The starting design is an antibody Fv sitting against a largely helical face of its target, the ribonuclease P protein component from a candidate division KSB1 bacterium. Every structure and binding effect described here comes from prediction, not experiment.

Target: MHSAKLYSLKAGERLRGRKEFDELFQKGKRLTGKFVVIYYLPNNKRKVGFTVSKHYRRAVDRNRIKRLLREVYRQNKTLFKGRFIFFAKYSKPLPQYSQILADVLTLGQQIENH

Starting design: VH: EVQLQQSGPVLVKPGASVKISCKASGYTFTSHDIHWVRQSNGKSLEWIGRIDPEDGETSYKHNFKDKASLTVDKSSSTAYMELHSLTSEDSAVYYCARQYATYWGQGTTLTVSS VL: QAVVTQESALTTSPGETVTLTCRSSTGAVTDDQTFNWVQEKPDHLFTGLIAGSVVRSPGVPARFSGSLIGDKAALTITGAQTEDEAIYFCALQHDGRYVFGGGTKLTVL

Computed backbone of the complex, before any changes:
Amino acid sequence: MHSAKLYSLKAGERLRGRKEFDELFQKGKRLTGKFVVIYYLPNNKRKVGFTVSKHYRRAVDRNRIKRLLREVYRQNKTLFKGRFIFFAKYSKPLPQYSQILADVLTLGQQIENH
Amino acid sequence: EVQLQQSGPVLVKPGASVKISCKASGYTFTSHDIHWVRQSNGKSLEWIGRIDPEDGETSYKHNFKDKASLTVDKSSSTAYMELHSLTSEDSAVYYCARQYATYWGQGTTLTVSS
Amino acid sequence: QAVVTQESALTTSPGETVTLTCRSSTGAVTDDQTFNWVQEKPDHLFTGLIAGSVVRSPGVPARFSGSLIGDKAALTITGAQTEDEAIYFCALQHDGRYVFGGGTKLTVL
């Protein structure tokens, strides 16, 4: 049985350009986990951005981690209404999906309490 | 504290429809999906569907897509499940649960009897 | 069409460590498939214990932990208590959908 993909990530839901990222970095609340930092502003429609530490020197590693961030967000979209940046801190070895997920769920519960 | 309070037990004849309510309190209603699950006599839990309270987006298990209709009322923080064309095979205890299955309603017993 | 399988019953004693397991019929899970653990006590009292395979839900005692071991999810109770006697369901989650296992009846004697 083919199931339609739930929790799609729509093009209009992505942060666009340096200006949108900088606003969130400058004005957003910062929540820090072991592997992930979330910058967050409430209100408005969803906007989300994904970025990784510049210490990840290989493009393949950066792309892998961004994909993990996107998939964790996509699977948990309802928890994250508003504007967010998900930033992966440098980690060696590379973070696994479950480590990123644990941070995102734990930090997401803190956002609820606002 | 988070609470999900369901409407009371229902006895109906075959062919009827019923609407079960699930009133949420103790958290921001739109921050989590509401899931619906049933437990038939002596058996495991069966997932029915979920709804995002912010925009009303739903998904259903395939065999429930014509049986159940999920809605919400944001102003009263209440989720609803309407069940259609009931048969005796639909007799079960029906639960609402918050996303991640952390908090559950007390259950609503549905009996379909001629 | 995945089927989620659990032990039907396990027995332990107060103070012992017990591990309940859960697996999908499709074998090893992908990164974005996770397991939830839920406890059912008498009078249909359901409480979520573990989300995302490994994250303890708020207010759940620290003796409960979740893990992944290959194609299995595990719920470990370290130092079981008599109040832990219950039915434990696991559920495979992906894209907001759940497939529940048949539940494990845990007896604490």

Numbering runs sequentially along each chain, not by an antibody scheme. The heavy chain meets the target's Leu6, Tyr7, Asn76, Thr78, Leu79, Lys81 and Leu105. The light chain reaches the target's Leu6, Arg64, Glu71, Arg74, Gln75, Tyr97, Ala102 and Leu105. Each mutant is built on and compared with the template, the best design so far, which changes only where stated.

## Mutant 1

What follows from heavy-chain Asp33Gln with light-chain Asp95Tyr?

Prediction: The mutant ranks lower. In CDR-H1, Gln33 keeps the hydrogen bond to the target's Tyr7 but loses Thr78. In CDR-L3, Tyr95 merely rests against the target's Gln75, giving up the aspartate's hydrogen bonds there and its salt bridge to Arg74. Either loss could matter.

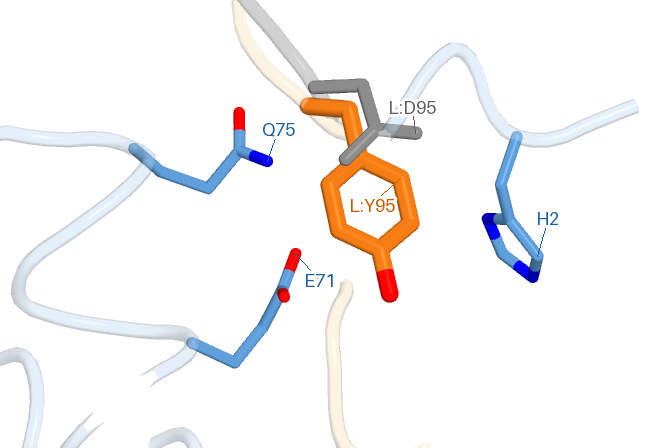
Light-chain Asp95Tyr near the target's Glu71 and Gln75, with the old binder overlaid on the new pose (old side chain gray, new orange, target residues blue). Here and below, any dashes link polar atoms that lie close in one sampled model; some don't hold up in repeat predictions, and the text doesn't count them.

## Mutant 2

How does heavy-chain Asp52Asn fare alongside heavy-chain Tyr100His?

Prediction: It ranks far lower, with no reliable pose. In the template, Asp52 of CDR-H2 pairs with the target's Lys81, while Tyr100 of CDR-H3 hydrogen-bonds to Asn76 and leans on Leu105. Asparagine lacks the charge and histidine the reach, but their effects cannot be separated.

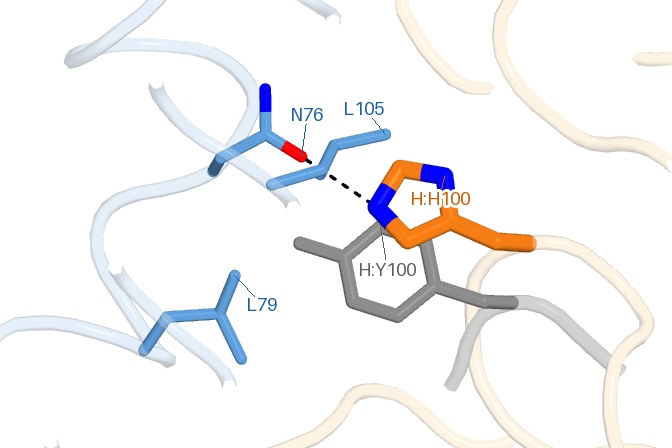
Heavy-chain Tyr100His with the target's Asn76, Leu79 and Leu105.

## Mutant 3

What about heavy-chain Ser31Pro plus light-chain Gly52Lys?

Prediction: This pair ranks far lower, and its placement is uncertain. Ser31 originally grazes the target's Thr78, Leu79 and Glu112, and Gly52 in CDR-L2 lies by Leu101 and Leu105. Lysine may crowd those leucines, or proline may distort CDR-H1.

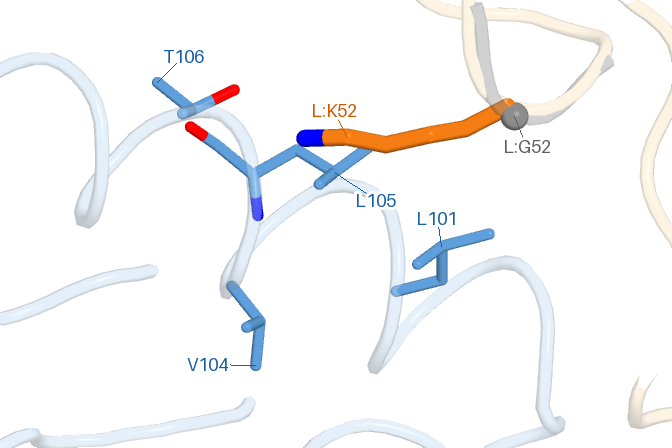
Light-chain Gly52Lys, overlaid on the template's pose, by the target's Leu101 and Leu105.

## Mutant 4

Where do heavy-chain Ser31Asp and Asp52Val leave the design?

Prediction: It ranks lower. Asp31 takes over the salt bridge to the target's Lys81 and gains a backbone hydrogen bond to Thr78, but sits near the like-charged Glu112. Val52 only brushes Thr78, and heavy-chain Asp33 lets go of that threonine. Relocating the charge apparently fails to offset these costs.

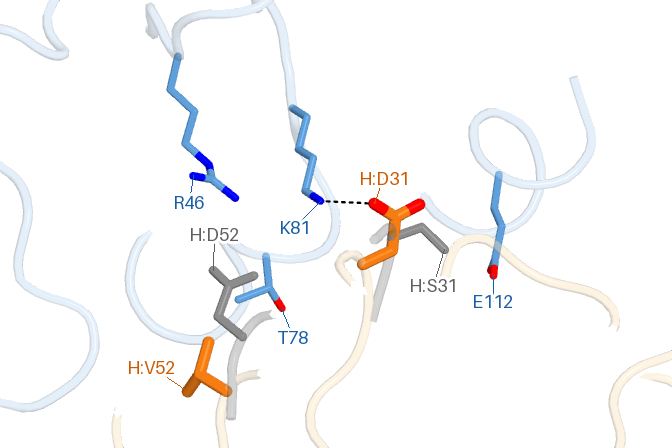
Heavy-chain Ser31Asp and Asp52Val with the target's Arg46, Thr78, Lys81 and Glu112.

## Mutant 5

What happens with light-chain Gly52Asn and Asp95Ser?

Prediction: The result ranks far lower and has no dependable pose. Asparagine adds polar bulk beside the target's Leu101 and Leu105, while serine cannot reproduce the aspartate's salt bridge to Arg74. Both are plausible causes.

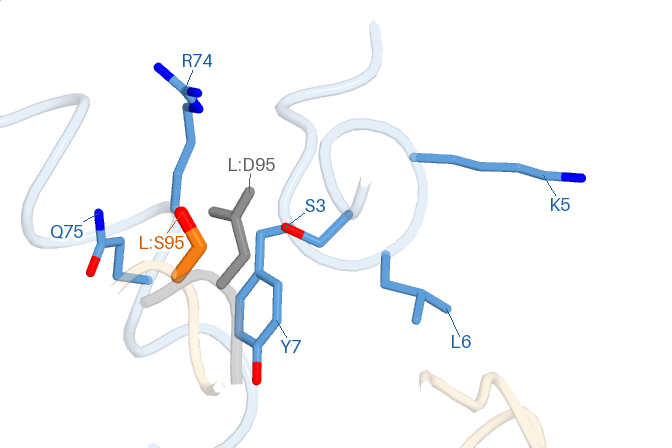
Light-chain Asp95Ser with the target's Leu6, Arg74 and Gln75.

## Mutant 6

How do light-chain Gly52Asp and Arg97Asn perform?

Prediction: Together they rank far lower, leaving the pose unresolved. The binder's Arg97 has only a glancing contact with the target's Ser3 to lose. Suspicion falls on light-chain position 52, where positive, neutral and negative replacements all accompany this result. Space by the target's leucines may be tight, though no substitution there stands alone.

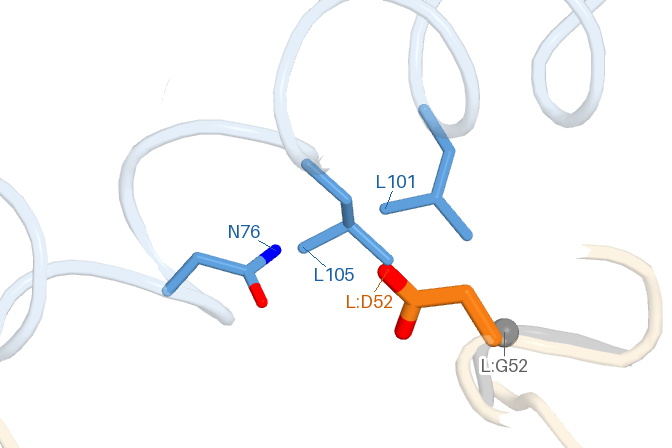
Light-chain Gly52Asp, overlaid on the template's pose, near the target's Asn76, Leu101 and Leu105.

## Mutant 7

What comes of heavy-chain Arg50Lys with light-chain Gly96Gln?

Prediction: The mutant ranks far lower, without a trustworthy pose. In the template, Arg50 of CDR-H2 lies against the target's Leu6 and Tyr7, and Gly96 of CDR-L3 skims those residues and Gln75. Lysine preserves the charge, so glutamine's added bulk is a reasonable but unproven suspect.

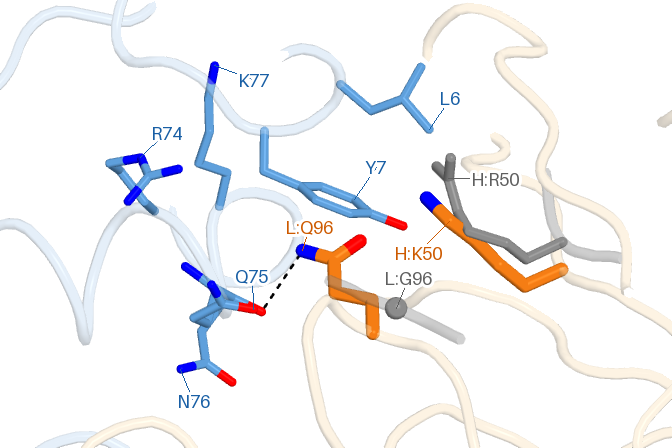
Light-chain Gly96Gln and heavy-chain Arg50Lys with the target's Leu6, Tyr7 and Gln75.

## Mutant 8

What does light-chain Asp32Gly do alone?

Prediction: It ranks far higher and becomes the template. In CDR-L1, Asp32 presses on the target's Tyr97 and Glu71, putting two negative charges together. Glycine makes only faint contact, and light-chain Thr34 now settles against the target's Leu101. Relief of repulsion and crowding probably outweighs the lost packing.

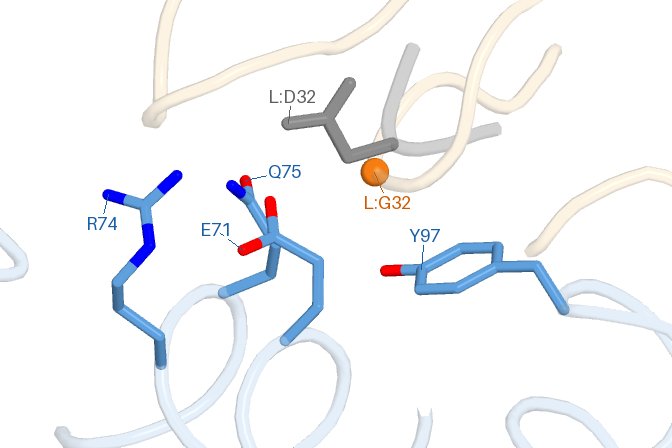
Light-chain Asp32Gly with the target's Glu71, Gln75 and Tyr97.

## Mutant 9

How does heavy-chain Asp33Tyr combine with heavy-chain Tyr100Arg?

Prediction: The combination ranks far lower and cannot be placed with confidence. It replaces a small hydrogen-bonding partner of the target's Tyr7 and Thr78 with a bulky ring, and swaps the ring beside Leu105 for a flexible, charged side chain. Either could upset the fit.

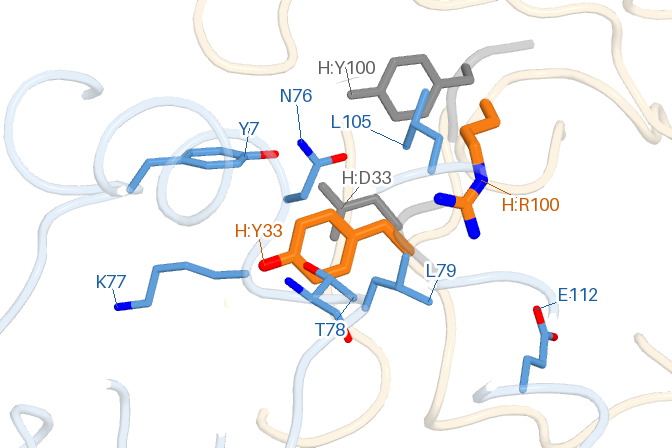
Heavy-chain Tyr100Arg and Asp33Tyr, overlaid on the template's pose, with the target's Tyr7, Asn76, Thr78 and Leu105.

## Mutant 10

And heavy-chain Glu54Asp with Tyr100Arg?

Prediction: This mutant ranks far lower. Asp54 in CDR-H2 adds a salt bridge to the target's Lys81. Arg100 still hydrogen-bonds to Asn76 and touches Leu105, but no longer packs against Asn76. Heavy-chain Asp33 also loses the target's Thr78, and light-chain Thr34 loses Leu101. Tyrosine's shape may matter beyond its hydrogen bond.

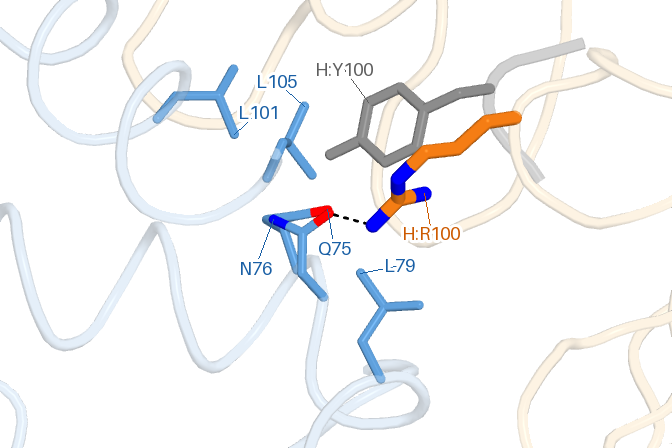
Heavy-chain Tyr100Arg with the target's Asn76, Leu101 and Leu105.

## Mutant 11

What is the effect of heavy-chain Glu57Asp?

Prediction: It ranks about level with the template and is not kept. Both acids rest on the target's Leu6 from CDR-H2, so one methylene seems to make little difference here.

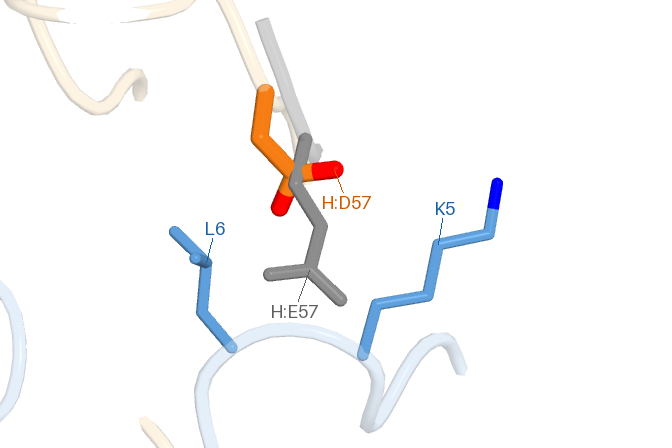
Heavy-chain Glu57Asp beside the target's Lys5 and Leu6.

## Mutant 12

How does heavy-chain Asp52Asn fare with light-chain Val29Leu?

Prediction: The pair ranks higher, and both substitutions enter the template. Asn52 gives up the salt bridge to the target's Lys81 and a hydrogen bond to Thr78. Meanwhile, heavy-chain Ser31, Arg50 and Glu54 gain polar links to the target's Thr78, Tyr7 and Arg46, respectively, which may compensate. Position 29 has no lasting target contact before or after, so its share is unclear. The result also points toward Tyr100His as the liability in mutant 2.

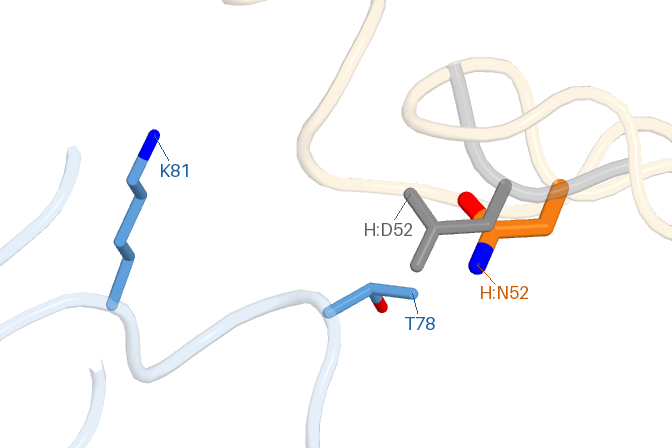
Heavy-chain Asp52Asn with the target's Thr78 and Lys81.

## Mutant 13

What follows from heavy-chain Ser31Gly plus light-chain Gly32Arg?

Prediction: The design ranks lower. Gly31 retains the backbone hydrogen bond to the target's Thr78, and Arg32 forms a salt bridge with Glu71. However, light-chain Asp95 loses its salt bridge to the target's Arg74 and its backbone bond to Gln75, while heavy-chain Thr28 loses a backbone bond to Glu112. A new charge pair may cost more than it brings if it displaces its neighbors.

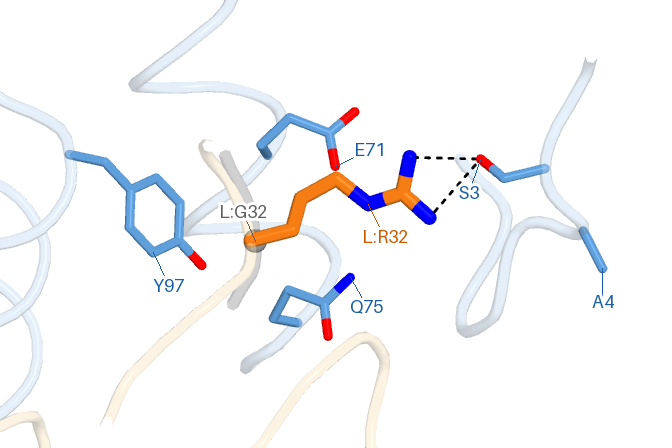
Light-chain Gly32Arg with the target's Glu71, Gln75 and Tyr97.

## Mutant 14

What about heavy-chain Thr30Val with light-chain Gly32Lys?

Prediction: These rank far lower. Val30, like threonine, just grazes the target's Thr78. Lys32 lies against Glu71 without a salt bridge and approaches the positive Arg74. The backbone bonds from light-chain Asp95 and heavy-chain Thr28 again disappear. Light-chain position 32 seems to favor smallness over either charge, although both basic replacements come with a second substitution.

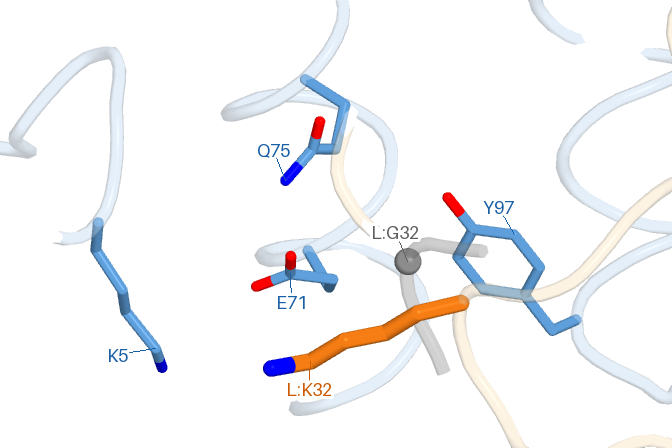
Light-chain Gly32Lys with the target's Glu71, Gln75 and Tyr97.

## Mutant 15

Where does heavy-chain Arg50Leu with light-chain His94Asn land?

Prediction: It ranks roughly the same, and the template stays. Leu50 trades a hydrogen bond to the target's Tyr7 for nonpolar contact with Leu6, while position 94 in CDR-L3 remains peripheral. The target's Gln75 loses a hydrogen bond from light-chain Asp95 but gains one from light-chain Gly32. These exchanges appear to cancel.

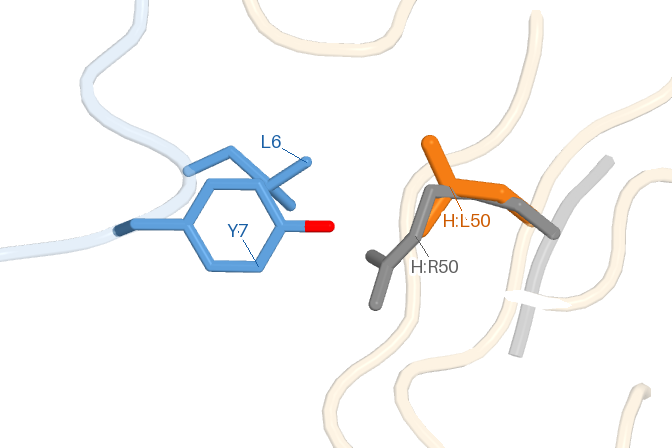
Heavy-chain Arg50Leu with the target's Leu6 and Tyr7.

## Mutant 16

What do heavy-chain Asn52Tyr and light-chain Pro58Gln bring?

Prediction: The mutant ranks higher, and both are carried forward. Where asparagine only brushes the target's Thr78, Tyr52 packs against Thr78 and Leu6 and hydrogen-bonds to Arg46. Heavy-chain Glu57 also engages the target's Ala4 and Lys5, though some polar links elsewhere lapse. Gln58 in CDR-L2 makes no persistent contact, so the ring is the likelier contributor, without being tested alone.

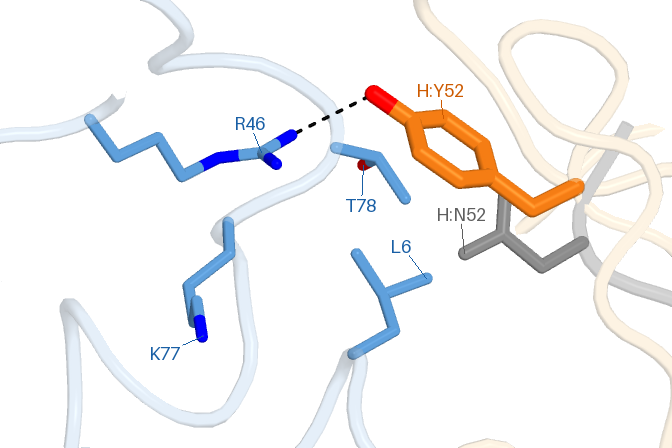
Heavy-chain Asn52Tyr with the target's Leu6, Arg46 and Thr78.

## Mutant 17

How do heavy-chain Asp33Gln and Tyr100Phe perform?

Prediction: They rank far lower, and the pose moves. Gln33 bonds to the target's Thr78 backbone instead of Tyr7. Lacking a hydroxyl, Phe100 loses Asn76 and lies against Leu79, Leu105 and Gln109. Heavy-chain Thr28 and Tyr52 lose the target's Glu112 and Leu6, respectively. The two original hydrogen bonds may help hold the binder in register.

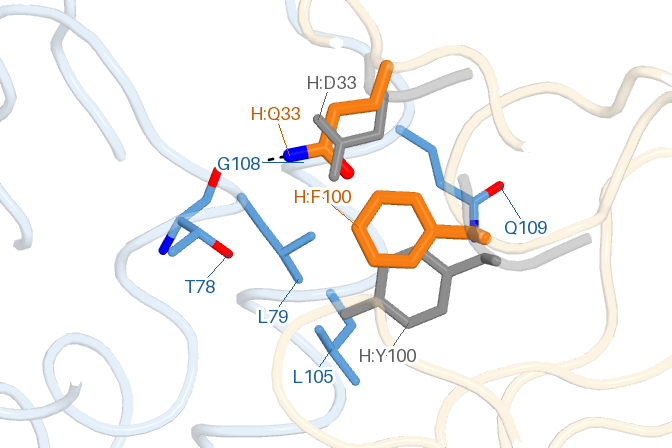
Heavy-chain Tyr100Phe and Asp33Gln, with the old binder overlaid on the new pose, near the target's Thr78, Leu79 and Leu105.

## The resulting design

The best design is mutant 16, which ranks far higher than the start and has a confidently modelled interface. It carries heavy-chain Asp52Tyr and light-chain Val29Leu, Asp32Gly and Pro58Gln.

Sequence: VH: EVQLQQSGPVLVKPGASVKISCKASGYTFTSHDIHWVRQSNGKSLEWIGRIYPEDGETSYKHNFKDKASLTVDKSSSTAYMELHSLTSEDSAVYYCARQYATYWGQGTTLTVSS VL: QAVVTQESALTTSPGETVTLTCRSSTGALTDGQTFNWVQEKPDHLFTGLIAGSVVRSQGVPARFSGSLIGDKAALTITGAQTEDEAIYFCALQHDGRYVFGGGTKLTVL

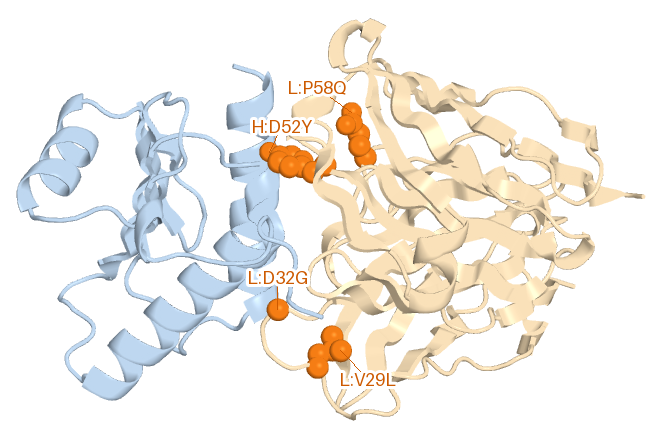
The whole final complex, target pale blue and binder pale orange, with side chains that differ from the start as orange spheres.

## What the target wants

The predictions favor a ring with a hydroxyl at heavy-chain Tyr100, spanning the target's Asn76 and Leu105, and another at heavy-chain Tyr52, joining Leu6, Thr78 and Arg46. They favor short acids at heavy-chain Asp33, facing the target's Tyr7, and light-chain Asp95, facing Arg74 and Gln75. These preferences are inferred from paired substitutions.

In support, heavy-chain Glu54 and light-chain Asp31 pair with the target's Lys81 and Arg64, and heavy-chain Thr28 and His32 hydrogen-bond to Glu112. Light-chain Thr34 and Val55 cover the target's Leu101 and Ala102.

The clearest computed gain comes from glycine at light-chain position 32, beside the target's Glu71. The predictions argue against an acid or a long basic side chain there and, less directly, against replacing light-chain Gly52 or Gly96, where the target seems to leave little room.